Antibody Fv substitutions against an ArsR family regulator

The target is an ArsR family DNA-binding transcriptional regulator from Micrococcales, possibly a single domain of it: MIWSQSGKTREIDLQVRTLAHPGRSELRLDAVLSALSDPVRRQIVSQLADVPGEQACSAFQLPVSKSTSTHHFRVLREAGVIEQHYRGTAILNSLRAADLEAQFPGLLRAVLQAAIKEASATATAARPQAGQLNAEV

The starting Fv, numbered sequentially along each chain: VH: EVQLVESGGGLVKPGGSLRLSCAASGYNQYVPPFHWVRQAPGKGLEWIGYIEVINGATHYNEKFKTRFTISVDKAKNSAYLQMNSLRAEDTAVYYCTRGLLFFKILLYWGQGTLVTVSS VL: DIQMTQSPSSLSASVGDRVTITCRASEDISNWLAWYQQKPGKVPKLLIYDASTLHTGVPSRFSGTGSGTDYTLTISSLQPEDVATYFCQQGKNYPWTFGQGTKLEIK

Structure prediction before any mutation:
Amino acid sequence: MIWSQSGKTREIDLQVRTLAHPGRSELRLDAVLSALSDPVRRQIVSQLADVPGEQACSAFQLPVSKSTSTHHFRVLREAGVIEQHYRGTAILNSLRAADLEAQFPGLLRAVLQAAIKEASATATAARPQAGQLNAEV
Amino acid sequence: EVQLVESGGGLVKPGGSLRLSCAASGYNQYVPPFHWVRQAPGKGLEWIGYIEVINGATHYNEKFKTRFTISVDKAKNSAYLQMNSLRAEDTAVYYCTRGLLFFKILLYWGQGTLVTVSS
Amino acid sequence: DIQMTQSPSSLSASVGDRVTITCRASEDISNWLAWYQQKPGKVPKLLIYDASTLHTGVPSRFSGTGSGTDYTLTISSLQPEDVATYFCQQGKNYPWTFGQGTKLEIK
Repeated sequence: MIWSQSGKTREIDLQVRTLAHPGRSELRLDAVLSALSDPVRRQIVSQLADVPGEQACSAFQLPVSKSTSTHHFRVLREAGVIEQHYRGTAILNSLRAADLEAQFPGLLRAVLQAAIKEASATATAARPQAGQLNAEV
Repeated sequence: EVQLVESGGGLVKPGGSLRLSCAASGYNQYVPPFHWVRQAPGKGLEWIGYIEVINGATHYNEKFKTRFTISVDKAKNSAYLQMNSLRAEDTAVYYCTRGLLFFKILLYWGQGTLVTVSS
Repeated sequence: DIQMTQSPSSLSASVGDRVTITCRASEDISNWLAWYQQKPGKVPKLLIYDASTLHTGVPSRFSGTGSGTDYTLTISSLQPEDVATYFCQQGKNYPWTFGQGTKLEIK
């Protein structure tokens, strides 16, 4: 992330310059479908859909590195699936559910319904600690 | 395979207290809210409330709010129902569920734990 | 609180019959209506949500219809394994509330 080192200008520039979002009318079906084609990104979306309000990136326990997680959030933001903004040094995330519904009626809901069906596959992939033999599958 | 295991049910005298536990497994990556629901013997279902694991936010059926408290231990992926000032009418099977707030449903159900309030 | 009234409270029907169970809300619930099946000695299981959407693995003989305050669960051809108590649930407003149940038996 690149900006000037003037403190207050840096915070304003960071929020404005580095967190671009497509407008509602700019949402593209191809971009949205591509963003939702990844199981980690569907996990992010499912959690955002099920918890009202904004969530910091630190509220997510994803099965990937932090740098890979940052990539996934960026893909979702640039596709217009989520909205991100800074609060201090934290980035808060929310689902753009109203925009997605306006442009693609029923799409988000269908994806989340399919995610319920994938629960057994996700449970298998998320096999937890040594003390839970066969618990996920 | 999603599993919810309730424990802590039993016999308690009126005015007593009891703490129910619910351990969840099969969900390390997605942590839907815990809900508590009860069913008196031969009766219908009654929603008690939920807790969001991530932020600890709760929502209660006002009928129970003064006597029942829902809590969560995120590290153990477990929820608890503290019940105080118990009455005979609180006799029921208590279910732990994982509900989806987006769809407004109770999707995964434990086997329940029986609480009997009797002198 | 939104009150949910089911009718009938109990029902006896023959294998192959069309069975209809109704659920009435005390106010508009905008299709935030789910149906659950509880077989004897078992825990409740989700059948239908959004008034008409069949949950994964639920037999196609089950269907849901309705809007506003009036909702219906239909079993098009009753099977022996459908012996259960059926509950509707609204999710429009907290607290989430259930109908008192409809006990379905095979004659």

Every structure and binding outcome here comes from computation, and nothing has been measured.

1. VH G99->N, VH F102->M and VL T53->S together come out far behind the starting design in the prediction. F102 originally lies against target A49, R109 and L112, while G99 and T53 only graze the target. Losing the aromatic ring is a plausible cause, but the variant has no reliable docked structure to check.

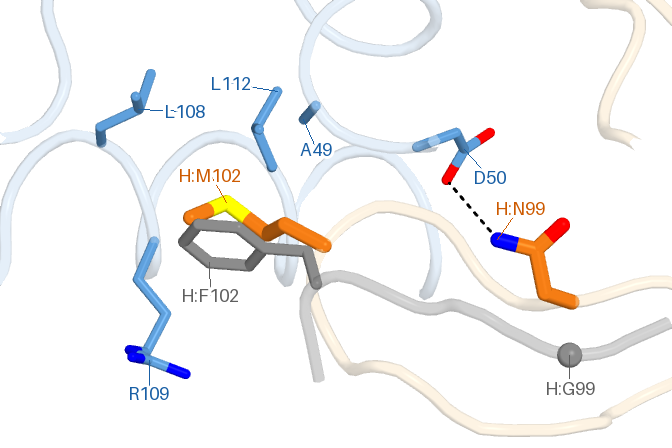
VH F102->M and G99->N near target A49, D50, R109 and L112, with old side chains gray, new ones orange and target residues blue. Here and below, any dashes link polar atoms that lie close in one sampled model; only those that persist from model to model count as bonds in the text.

2. VH G26->M, N55->H and G99->L are computed to be unfavorable. H55 gains a hydrogen bond to the target E54 backbone, while M26 and L99 make no lasting contact. The Fv shifts and VH F102 loses its backbone hydrogen bond to target D50, which may outweigh the gain.

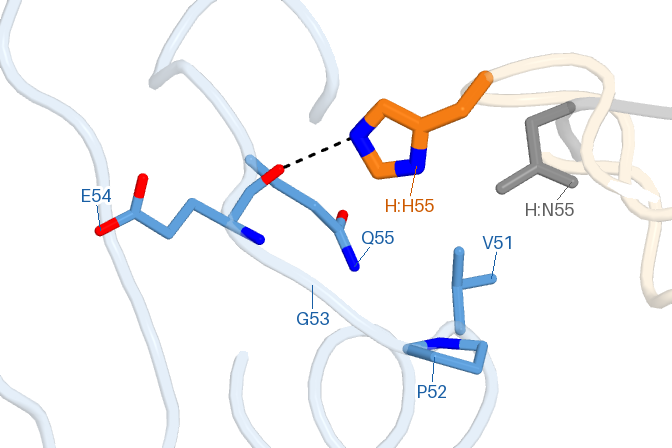
VH N55->H beside target V51, E54 and Q55.

3. With VH G26->K, VH Q29->Y and VL D50->Y, the design underperforms badly in silico. In a shifted pose, Y29 meets target Q43 and A119, and K26 brushes target Q61. VL Y50 still touches target R109 but cannot form the aspartate's salt bridge, a likely cost.

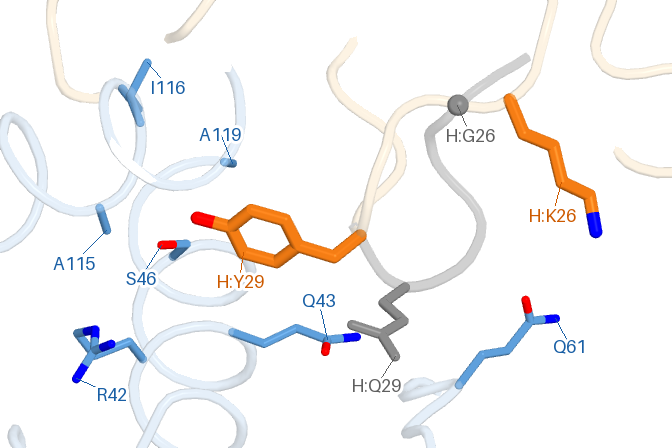
VH Q29->Y and G26->K near target Q43, Q61 and A119.

4. VH L100->I, F103->L and Y108->F are predicted to be severely damaging, and no dependable pose emerges. Y108 has no regular target contact, but L100 originally touches target D50 and I116, and F103 covers target R109, L112, Q113 and I116. Leucine may be too small for that helical patch.

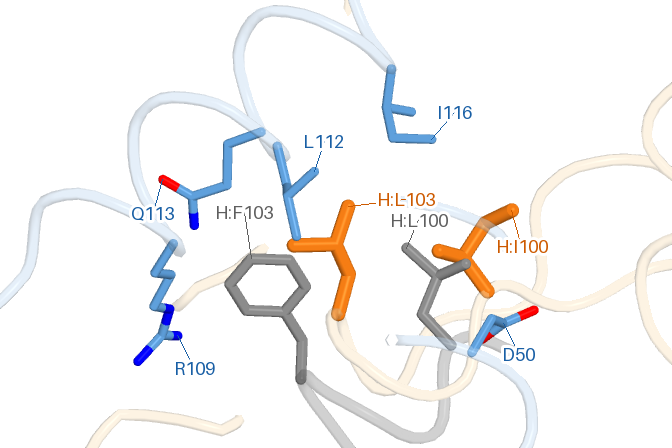
VH F103->L and L100->I by target D50, R109, L112, Q113 and I116.

5. The combination of VH N55->S, VH L107->N and VL D50->P is predicted to destabilize the complex greatly, leaving its placement uncertain. N55 and L107 are marginal contacts. Proline removes the charge paired with target R109 and may also distort CDR-L2.

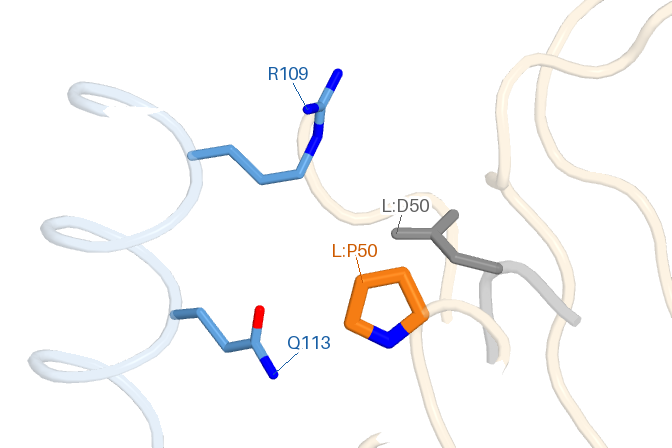
VL D50->P opposite target R109 and Q113.

6. VH P32->H, P33->Q and L101->G come out ahead in the prediction, and all three enter the current lead. The CDR-H1 prolines only skim target D50, whereas H32 rests against target Q47 and Q33 hydrogen-bonds to the target D50 backbone. G101 gives up leucine's packing but keeps its backbone bond to that aspartate. As the Fv shifts, VH Y30 leaves target Q47 for R42, A115 and A119. The credit cannot be divided among the substitutions.

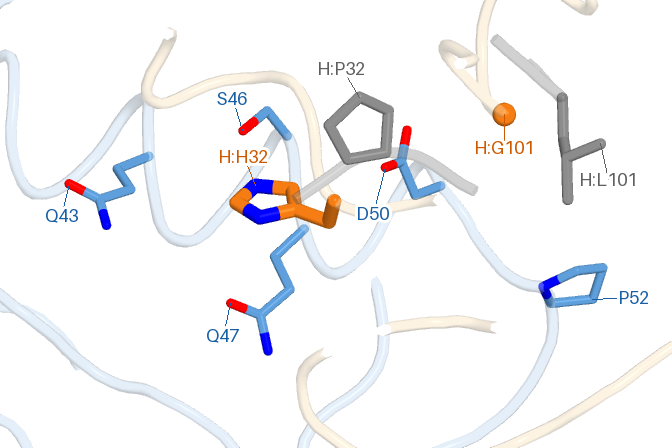
VH L101->G and P32->H near target Q47, D50 and P52.

7. VH E52->D, VL Y49->H and VL D50->E are predicted to be tolerated, with about the same result, so the current lead stays. D52 still touches target V51, and VL E50 preserves the salt bridge to target R109, suggesting that either acid can serve. Both VL positions loosen their hold on target Q113, perhaps offset by new hydrogen bonds from VH N28 to target I116 and S120.

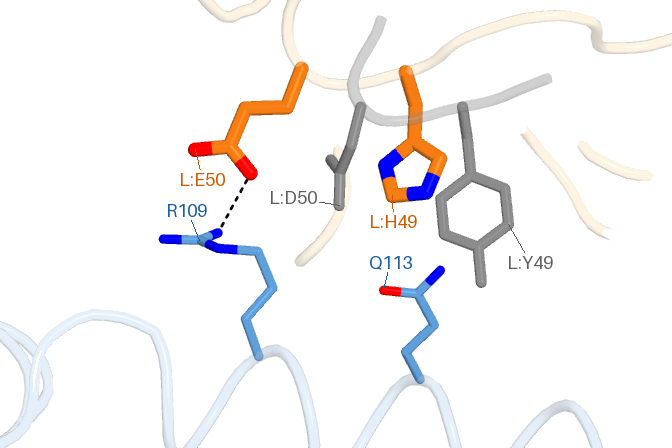
VL D50->E and Y49->H beside target R109 and Q113.

8. VH Q33->M, Y50->H and F103->N fall far behind the current lead in the prediction, with no trustworthy pose. VH Y50 has no consistent contact to lose. Methionine lacks Q33's polar amide, and small, polar asparagine seems a poor replacement for the ring against target R109, L112 and Q113.

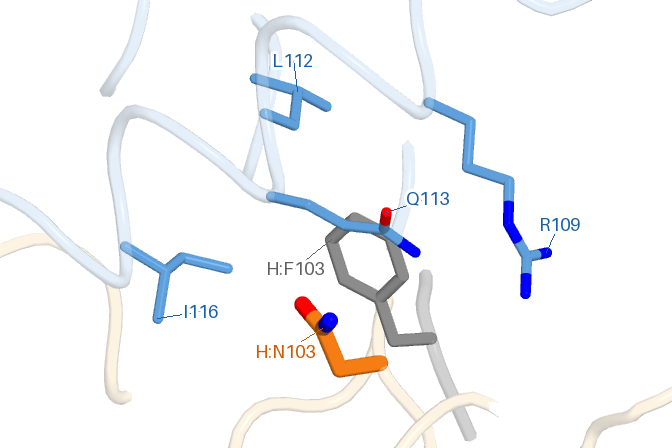
VH F103->N facing target R109, L112, Q113 and I116.

9. VH Y30->D, VH F103->L and VL D50->E are computed to be highly unfavorable, and the docking is unresolved. VL E50 was part of the tolerated set in round 7, so suspicion falls on the two lost rings. Aspartate is unlikely to match Y30's reach across target R42, S46, A115 and A119.

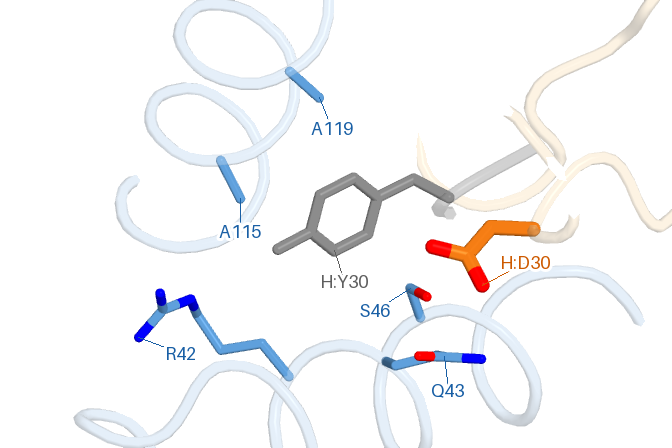
VH Y30->D laid onto the earlier design's pose, near target R42, S46, A115 and A119.

10. A variant with VH N28->Y, VH H32->Y and VL L54->E underperforms in silico. Y32 adds a hydrogen bond to target Q47, Y28 grazes target T122, and VL position 54 stays out of contact. However, the pose moves and VH Y30 loses target R42, S46 and A115, possibly displaced by its bulkier neighbors.

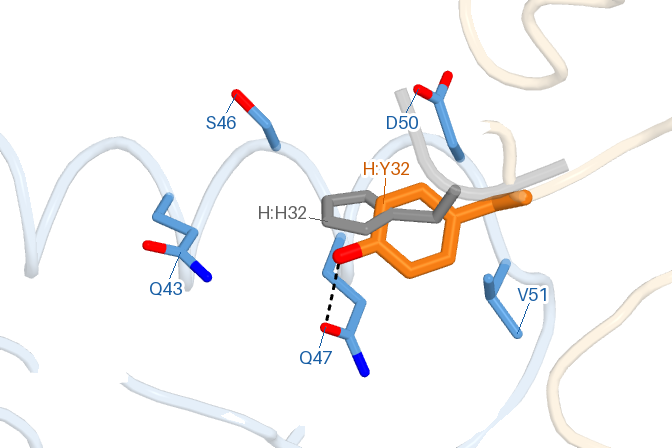
VH H32->Y beside target S46, Q47 and D50.

11. VH Y27->R, VH F103->Y and VL T56->G are predicted to destabilize the complex severely, and no credible pose results. Y27 and T56 touch the target only lightly. That points tentatively to position 103, where even an added hydroxyl may fit poorly near target L112.

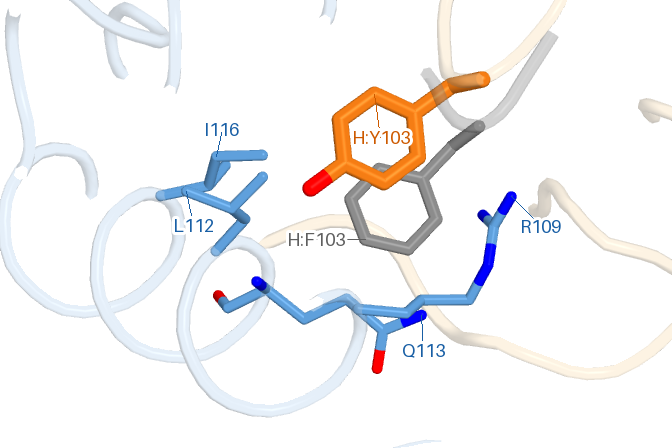
VH F103->Y by target R109, L112, Q113 and I116.

12. VH G101->Q, VH F102->W and VL T56->L come out behind in the prediction. Q101 adds packing against target D50, and L56 reaches target K117, S120 and A121. The larger W102 trades target R109 for L108, while the Fv shifts and VH Y30 again loses target R42, S46 and A115. The new contacts apparently cannot compensate.

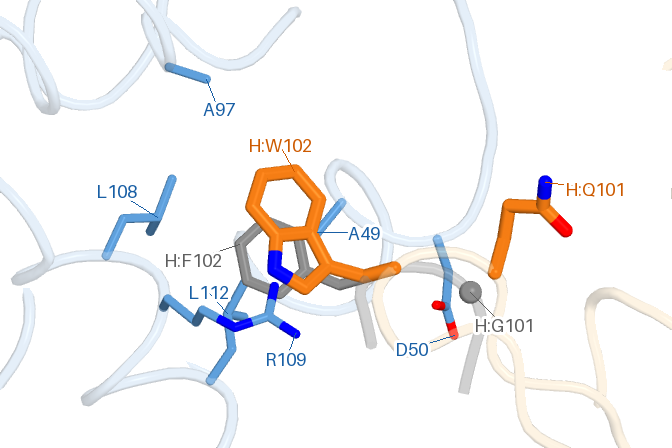
VH F102->W and G101->Q near target A49, D50, L108, R109 and L112.

13. VH L100->M, VH G101->S and VL W32->Q are predicted to be advantageous and are carried into the current lead. Methionine keeps leucine's hydrophobic contact with target I116, and serine keeps the backbone bond to target D50. Q32 loses tryptophan's contact with target R109, so the contacts do not explain the gain.

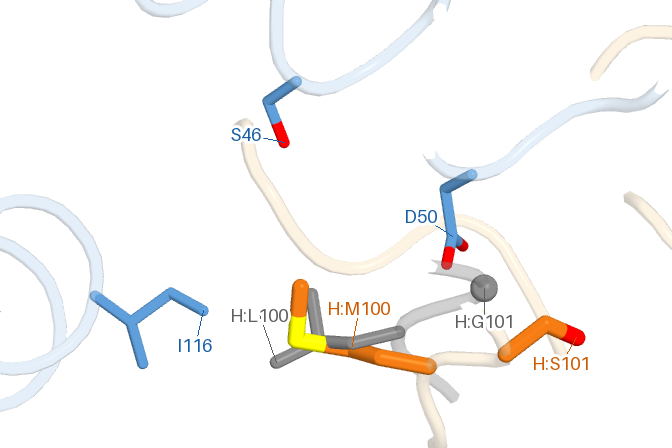
VH L100->M and G101->S beside target S46, D50 and I116.

14. For VH Y27->F, I54->N and L107->H, the computed effect is strongly unfavorable. N54 adds a hydrogen bond to target Q47, but F27 and H107 lose their predecessors' faint contacts. The Fv moves, gaining CDR-H1 contacts while VL D50 loses its hydrogen bond to target Q113 and VL T56 leaves target K117. That weaker VL grip may contribute.

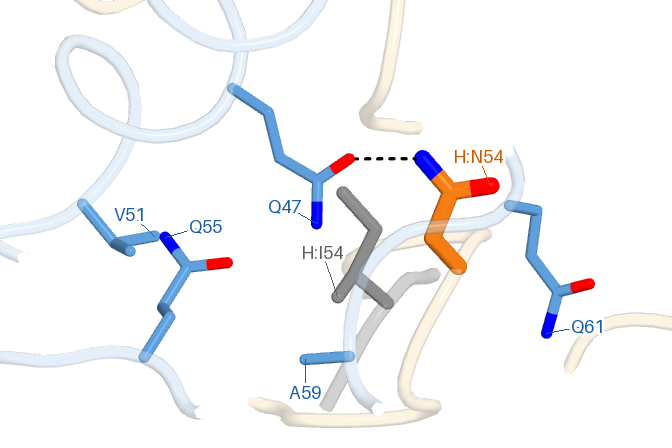
VH I54->N near target Q47, V51 and Q61.

15. VH Y27->L, H32->K and F103->S underperform by a wide margin in silico and cannot be docked with confidence. Y27 is peripheral, but H32 sits against target Q47 and D50, where lysine may fit less well. Serine would probably leave F103's patch, including target L112 and I116, largely uncovered.

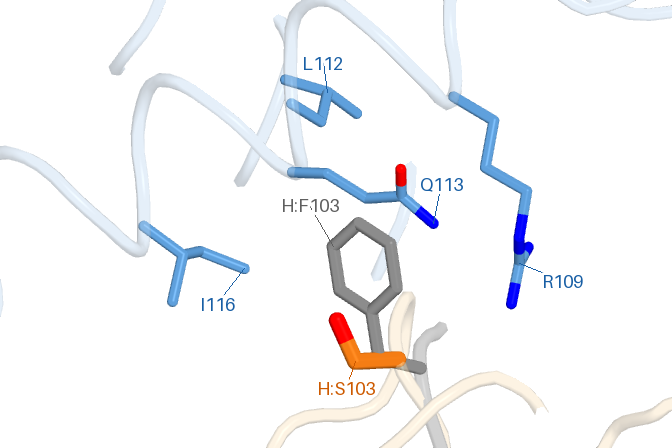
VH F103->S laid onto the earlier design's pose, facing target R109, L112, Q113 and I116.

16. VH E52->D, I54->L and F102->I are predicted to be very damaging. D52 withdraws from the like-charged target D50 and only skims target V51, while L54 still meets target Q47. I102 makes backbone hydrogen bonds to target D50 and R109 but loses the ring's packing against R109 and L112, the likeliest cost.

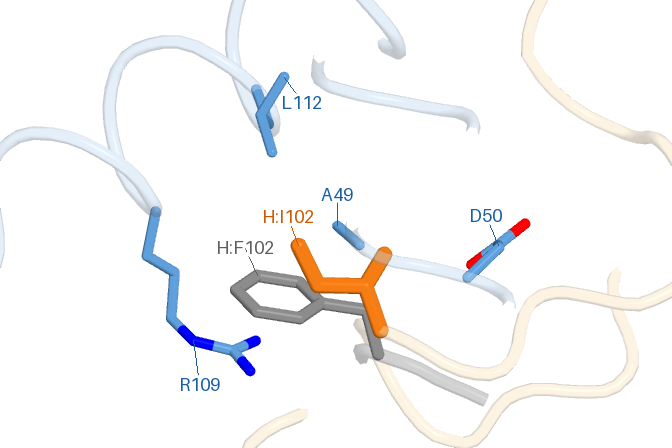
VH F102->I among target A49, D50, R109 and L112.

17. VH I54->L, VH S101->G and VL Q32->Y outperform the current lead in silico and are kept. Position 54 moves from target Q47 to Q61, G101 retains the backbone bond to target D50, and VL Y32 grazes target R109. VH Y30 and H32 gain hydrogen bonds to target R42 and S46, respectively, perhaps outweighing lost contacts with target V51 and K117. L54's presence here also suggests it was not the main problem in round 16.

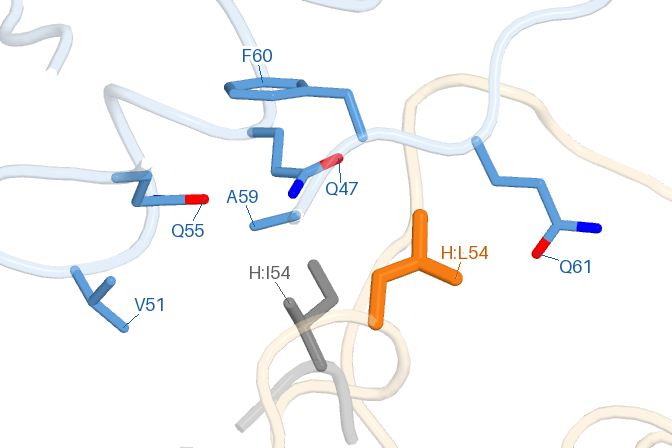
VH I54->L near target Q47, Q55 and Q61.

The round 17 design is the best overall and comes out far ahead of the start in the prediction, with a confidently modelled interface. It carries VH P32->H, P33->Q, I54->L, L100->M and L101->G, plus VL W32->Y: VH: EVQLVESGGGLVKPGGSLRLSCAASGYNQYVHQFHWVRQAPGKGLEWIGYIEVLNGATHYNEKFKTRFTISVDKAKNSAYLQMNSLRAEDTAVYYCTRGMGFFKILLYWGQGTLVTVSS VL: DIQMTQSPSSLSASVGDRVTITCRASEDISNYLAWYQQKPGKVPKLLIYDASTLHTGVPSRFSGTGSGTDYTLTISSLQPEDVATYFCQQGKNYPWTFGQGTKLEIK

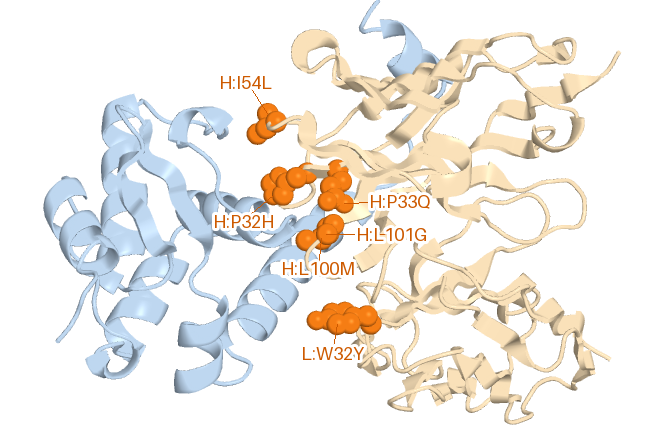
The final complex, with the target pale blue, the binder pale orange and side chains that differ from the start as orange spheres.

The predictions favor phenylalanines at VH 102 and 103, covering target A49, R109, L112, Q113 and I116, with hydrophobic VH M100 also against I116. They favor a small residue at VH 101, whose backbone joins that of F102 in hydrogen-bonding to target D50. In CDR-H1, they favor Y30 bridging the target helices that carry R42 and A115, and H32 hydrogen-bonding to target S46 and Q47. At VL 50, they favor an acid paired with target R109, with VL Y49 alongside on target Q113.

The changes to avoid, by these predictions, are replacing either phenylalanine, even with another aromatic, removing the VL 50 charge, and losing or dislodging VH Y30. Extra peripheral contacts do not appear to repay those losses. Since every round combines substitutions, these single-position preferences remain inferences.